User: The target is a FecR protein domain-containing protein from unclassified Acidobacteriota.

Target sequence: MTSIQPATVPSAAVLSTWQSHTWDNGISLTQVSALDRVFVRTRNSLYEIIVSSPASGDVLVRGGEFFPEFTSARVAGATLGGSFLKLRSIHVGFRLELSLGQSFVLTSPVERIDVATDVSVSG

Starting minibinder: SFDLDKSLDMHIEILRESAERRLSRGYNVPLLHEVPIGKKVLSFILTIDKKVKDPKKLEKIYQKQRKKMRKAMKKELAKQAKEEGKN

A model of the two together, with the target as the first chain:
Amino acid sequence: MTSIQPATVPSAAVLSTWQSHTWDNGISLTQVSALDRVFVRTRNSLYEIIVSSPASGDVLVRGGEFFPEFTSARVAGATLGGSFLKLRSIHVGFRLELSLGQSFVLTSPVERIDVATDVSVSG
Amino acid sequence: SFDLDKSLDMHIEILRESAERRLSRGYNVPLLHEVPIGKKVLSFILTIDKKVKDPKKLEKIYQKQRKKMRKAMKKELAKQAKEEGKN
Repeated sequence: MTSIQPATVPSAAVLSTWQSHTWDNGISLTQVSALDRVFVRTRNSLYEIIVSSPASGDVLVRGGEFFPEFTSARVAGATLGGSFLKLRSIHVGFRLELSLGQSFVLTSPVERIDVATDVSVSG
Repeated sequence: SFDLDKSLDMHIEILRESAERRLSRGYNVPLLHEVPIGKKVLSFILTIDKKVKDPKKLEKIYQKQRKKMRKAMKKELAKQAKEEGKN
């Protein structure tokens, strides 16, 4: 099994590095289907995310210490913490920010993302 | 057919909701948003200082952002239509 190398990330406060960053190791929720399952492995935890509304980023999330049961949340986006936030996306090397009403959860850095697409079988 | 203004309204609402959520928590707004348009993805930035609380000032910021995004999206669609017409 190959060791995972740290992803190259932009500088937290330097906008030009965010604009020039190659955003090819992650997903945008606006480009996935409703009810898709997204598994996000962070340094510390595994999160299972069911996408309720791709446009709004509304999800059900379970995993880690923050979510012992499926909980309604919104994917705010990818960030380094105290940095720019790339909206409605999840990227390797970045922390995942989830909004919960008036509060938020910031995960440890994302190491792996897997998208599972449900297949309906009619007969 | 593609409805530019409907798409634009959706993206502005994403920016507005995200900005206002951060402002309500007392944080600056440093957002990057990618908008797919045809064969390209356009990137847009919205920054708002955490001290901006006036709803009228915020609305002006969102309207200015909307105008900027609309112009860029129309230009890209026209460019893509012109390239297809060459054949």

All structures and outcomes here are model predictions, untested by experiment.

What does E34Y in the binder's first strand do?

Reply: Predicted affinity falls. The binder's Glu34 forms a salt bridge with the target's Lys86. Tyrosine still rests against that lysine and adds packing and a hydrogen bond with target Trp23, but these apparently cannot replace the charge pair.

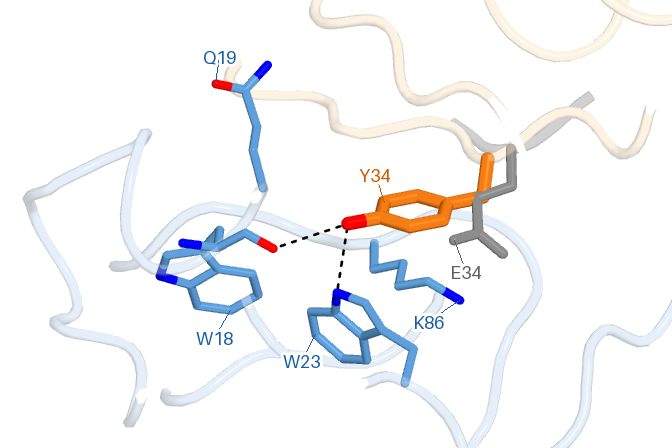
E34Y near target Trp23 and Lys86, with the old side chain gray, the new one orange and target residues blue. Each close-up shows one of several predicted models, with close polar atoms joined by dashes; the text counts only contacts that most of the models share.

User: What about R22K, in the first helix?

Reply: Predicted binding is weaker. Arg22 pairs with the target's Glu97, whereas lysine hydrogen-bonds to the backbone of target Ser83. The charge is unchanged, so arginine's longer reach and broad guanidinium group probably matter.

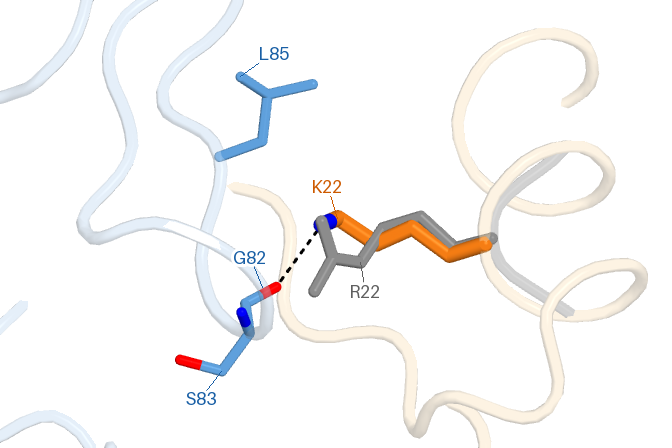
R22K with target Gly82, Ser83 and Leu85, the old binder overlaid on the new pose.

User: And L32K, in the first strand?

Reply: This variant is far less likely to bind, by the model. Leu32 packs against target Trp23 and Lys86, while its backbone hydrogen-bonds to target Leu85 and Leu87. With lysine, no reliable binding arrangement emerges, plausibly because a positive charge lands in a hydrophobic spot beside Lys86.

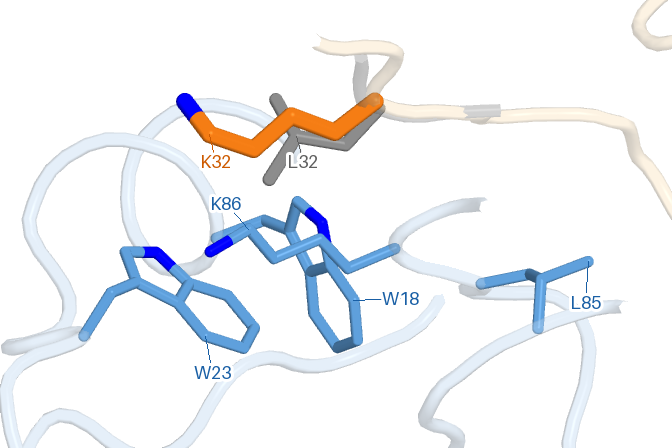
L32K among target Trp18, Trp23, Leu85 and Lys86.

User: How does L31V, next door, fare?

Reply: It is inferior by the score. Leu31 touches both Leu85 and Leu87 on the target, but the shorter valine reaches only Leu87. The binder's Arg22 and Arg25 gain contacts, yet seemingly too little to offset the lost hydrophobic packing.

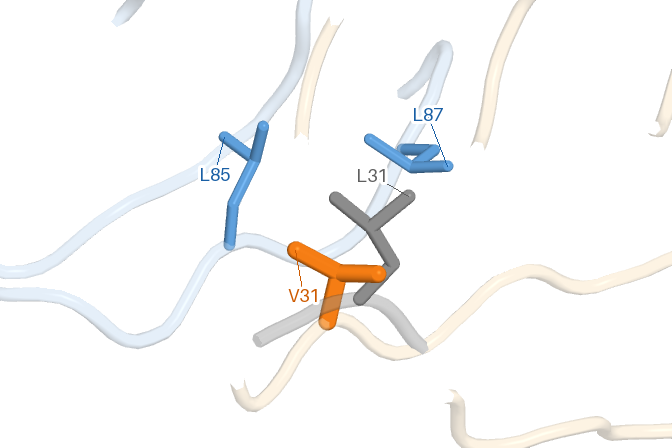
L31V beside target Leu85 and Leu87.

User: What happens with E34D?

Reply: The predicted effect is negative. Aspartate keeps the salt bridge to target Lys86 but loses glutamate's packing against it, and the binder's Leu32 shifts from target Trp23 to Trp18. Length appears to count here as well as charge.

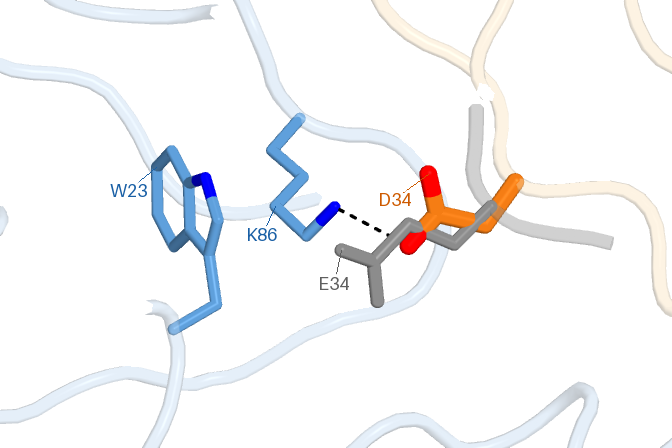
E34D with target Trp23 and Lys86.

User: And S24Q, in the first helix?

Reply: Predicted affinity rises, and this variant becomes the baseline. Ser24 only grazes target Gln102, and glutamine makes no lasting contact with the target. Elsewhere, the binder's Ile14 gains packing on target Leu87, and its Arg25 pairs with target Glu97. The benefit may be indirect, perhaps because glutamine favors a helix more than serine does.

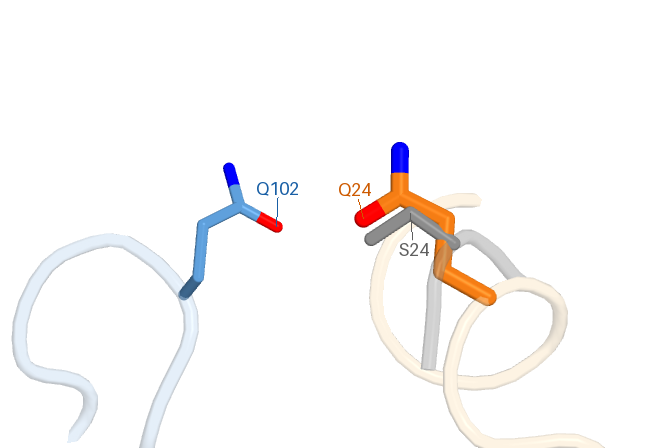
S24Q near target Gln102.

User: With Gln24 in place, what does I14F do?

Reply: Predicted binding is much weaker. Ile14, in the first helix, sits against target Leu87 and Arg88. With phenylalanine the model cannot place the binder confidently, which suggests the ring is too bulky for this spot.

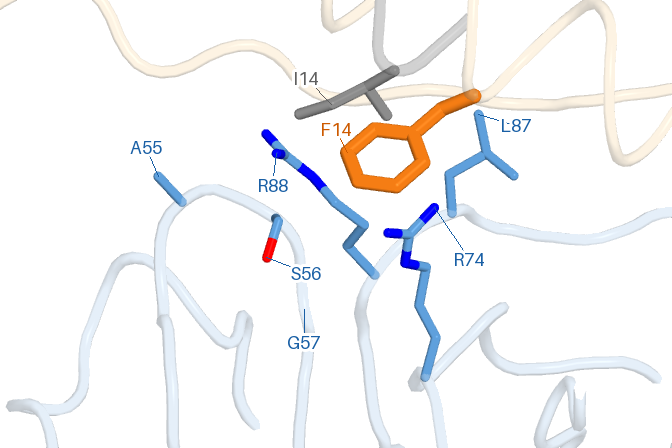
I14F amid target Ala55, Ser56, Gly57, Arg74, Leu87 and Arg88.

User: How about R22S?

Reply: Predicted affinity falls sharply. In the baseline, Arg22 lies against target Leu85 and pairs with target Glu97. Serine does neither, and the binder's Arg25 loses its own bridge to Glu97. As with lysine, a substitute seems unable to match arginine's reach to that acid.

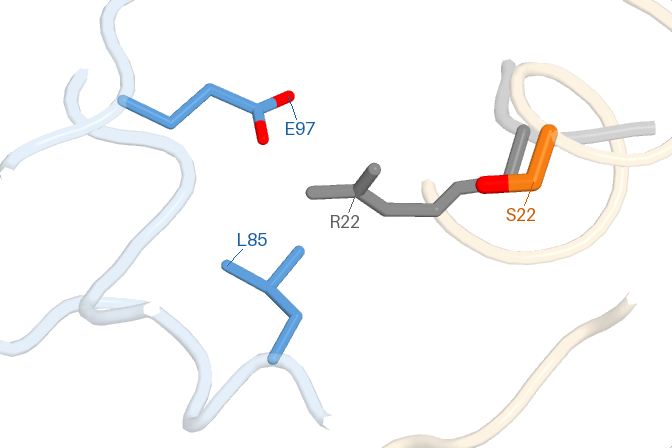
R22S with target Leu85 and Glu97.

User: What about I45P, in the second strand?

Reply: The predicted effect is strongly negative. Ile45 packs against target Gln19, while the proline variant has no dependable docked structure. Proline lacks a backbone amide hydrogen and restricts the chain, so it may disrupt the binder's strand as well as that contact.

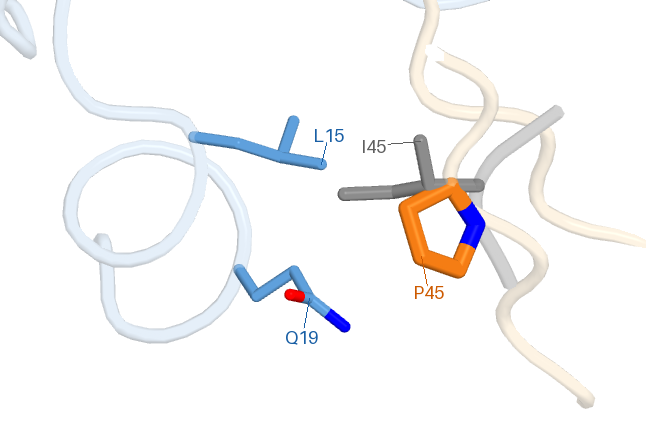
I45P near target Leu15 and Gln19.

User: What does E34K do?

Reply: By the model, the variant is much less likely to bind. Glutamate's salt bridge to target Lys86 is gone, and the binder's position becomes uncertain. Repulsion between the two lysines would explain why this costs more than tyrosine or aspartate.

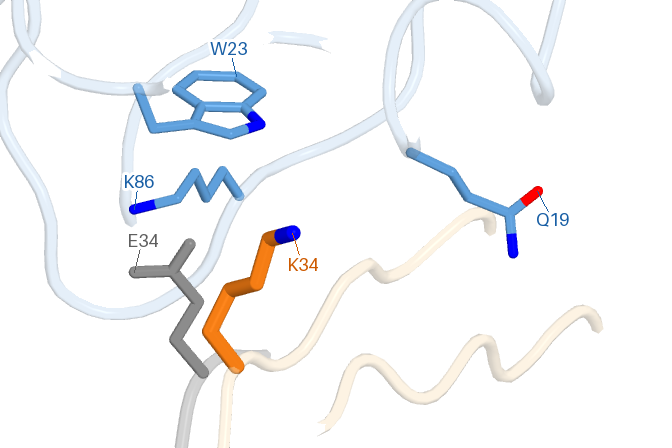
E34K near target Gln19, Trp23 and Lys86.

User: And L32I?

Reply: It is far inferior by the score. The backbone hydrogen bonds to target Leu85 and Leu87 survive, as does packing on Lys86, but the side chain meets target Trp18 instead of Trp23. Isoleucine branches closer to the backbone, so this site seems to need leucine's shape, beyond mere hydrophobicity.

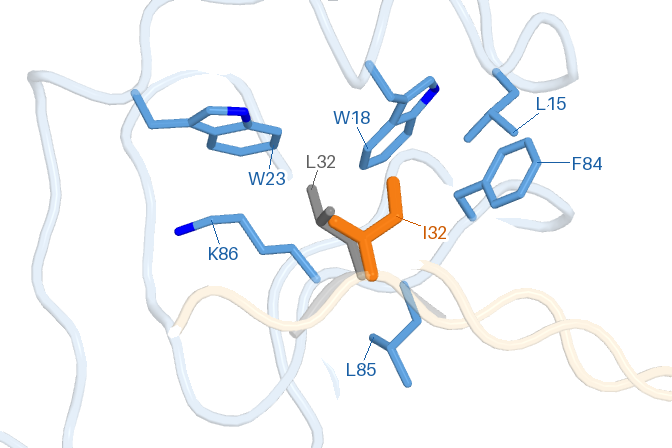
L32I with target Leu15, Trp18, Trp23, Phe84, Leu85 and Lys86.

User: How does V29L, in the same strand, do?

Reply: Predicted binding weakens. Both side chains lie against target Gly82, Ser83 and Phe84, so the contacts offer no explanation. Valine's greater preference for strands is one possibility.

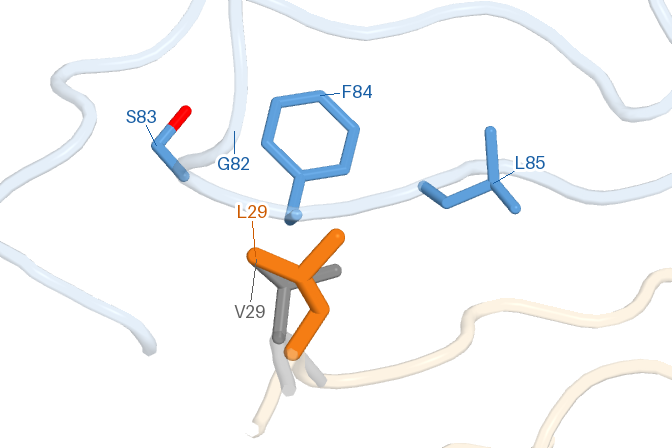
V29L alongside target Gly82, Ser83, Phe84 and Leu85.

User: What about H33F, further along?

Reply: There is a large fall in predicted affinity. Phenylalanine keeps histidine's contact with target Leu87 and also reaches Arg88. The binder's helix gains some contacts, but its Glu17 loses the salt bridge to Arg88 and its Ser18 leaves Leu87. The larger ring may disturb how that helix sits.

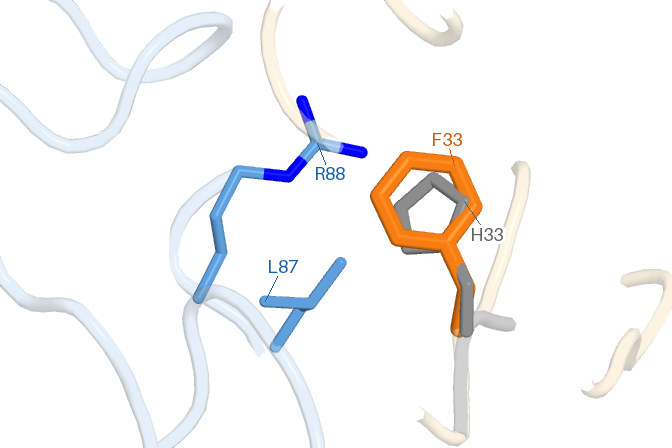
H33F beside target Leu87 and Arg88.

User: And E17D, in the first helix?

Reply: The predicted effect is negative. Glu17 bridges two target arginines, Arg74 and Arg88. Aspartate holds only Arg74, presumably because it is too short to span both.

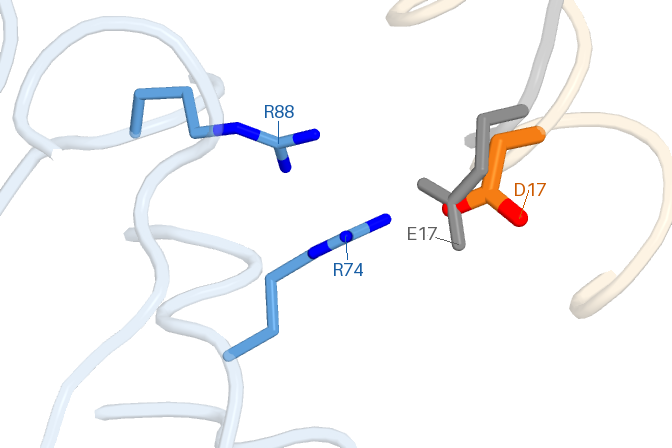
E17D with target Arg74 and Arg88.

User: What happens with E17S?

Reply: Predicted binding becomes far weaker. Serine loses both salt bridges, the binder's Arg21 ends up near the like-charged target Arg74, and the binder's Ile14 leaves target Leu87. Together with aspartate, this suggests that each arginine pairing contributes.

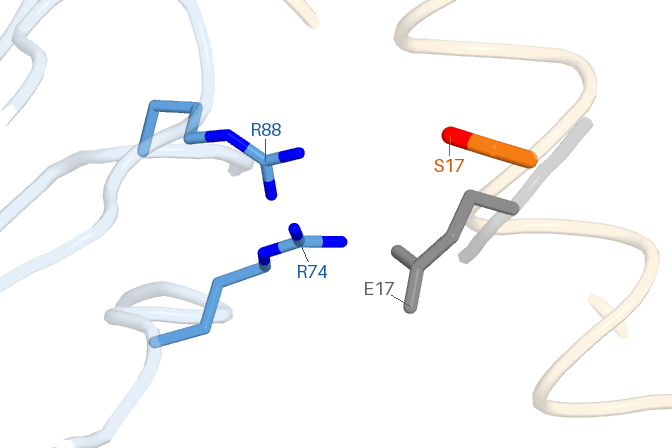
E17S near target Arg74 and Arg88.

User: How about M10L, earlier in that helix?

Reply: This variant is much inferior by the score. Methionine and leucine both touch target Ala55, and the binder's Arg22 even gains a hydrogen bond to the backbone of target Ser83. The contacts leave the drop unexplained, though methionine's flexible, unbranched chain may fit better.

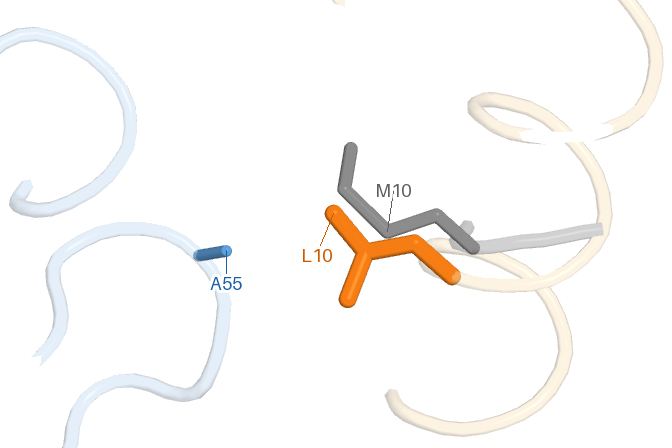
M10L beside target Ala55.

User: What does P30N, in the first strand, do?

Reply: Predicted affinity rises greatly, making this the new baseline. Pro30 touches target Leu15 and forms a backbone hydrogen bond with target Leu85. Asparagine gives up Leu15 but keeps that bond, adds backbone and side-chain hydrogen bonds with target Ser83, and packs against Phe84. It supplies the amide hydrogen that proline lacks, which probably extends the pairing between binder and target strands.

The binder's Arg22 also gains hydrogen bonds to target Thr79 and the Gly82 backbone, although its Ile14 and Ser18 lose contact with target Leu87.

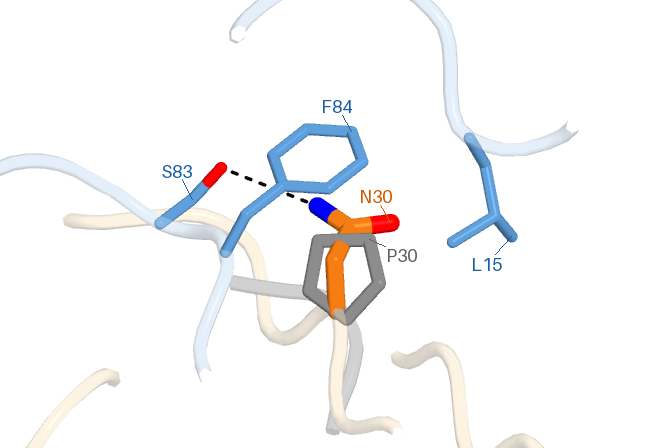
P30N with target Leu15, Ser83 and Phe84.

User: Which design is best overall?

Reply: The one carrying S24Q and P30N. Its predicted binding is far stronger than the starting design's, and its interface is modelled with confidence.

Final sequence: SFDLDKSLDMHIEILRESAERRLQRGYNVNLLHEVPIGKKVLSFILTIDKKVKDPKKLEKIYQKQRKKMRKAMKKELAKQAKEEGKN

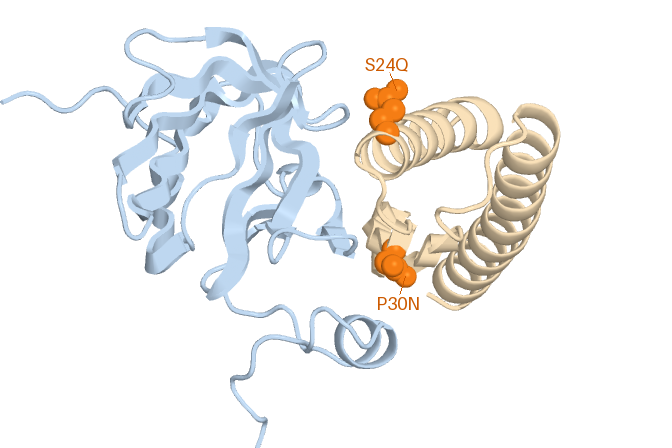
The final complex, with the target pale blue, the binder pale orange and the side chains changed by S24Q and P30N as orange spheres.

User: What does this target want from a binder?

Reply: The predictions favor a binder strand paired with the target's backbone from Ser83 to Leu87. On that strand, asparagine at 30 supplies hydrogen bonds, leucine at 31 covers target Leu85 and Leu87, and leucine at 32 fits against target Trp23. Valine is preferred to leucine at 29, and histidine to phenylalanine at 33.

Around this core, they favor long charged side chains: binder Glu17 for target Arg74 and Arg88, binder Arg22 for target Glu97, and binder Glu34 for target Lys86. The binder's Met10, Ile14 and Ile45 add packing, and its Gln24 seems to help indirectly.

They argue against shortening or removing those charges, putting lysine near target Lys86, adding bulky rings at 14 or 33, and placing proline at strand positions 30 or 45. Even similar hydrophobic side chains are not interchangeable here, as L31V, L32I and M10L all lower predicted affinity.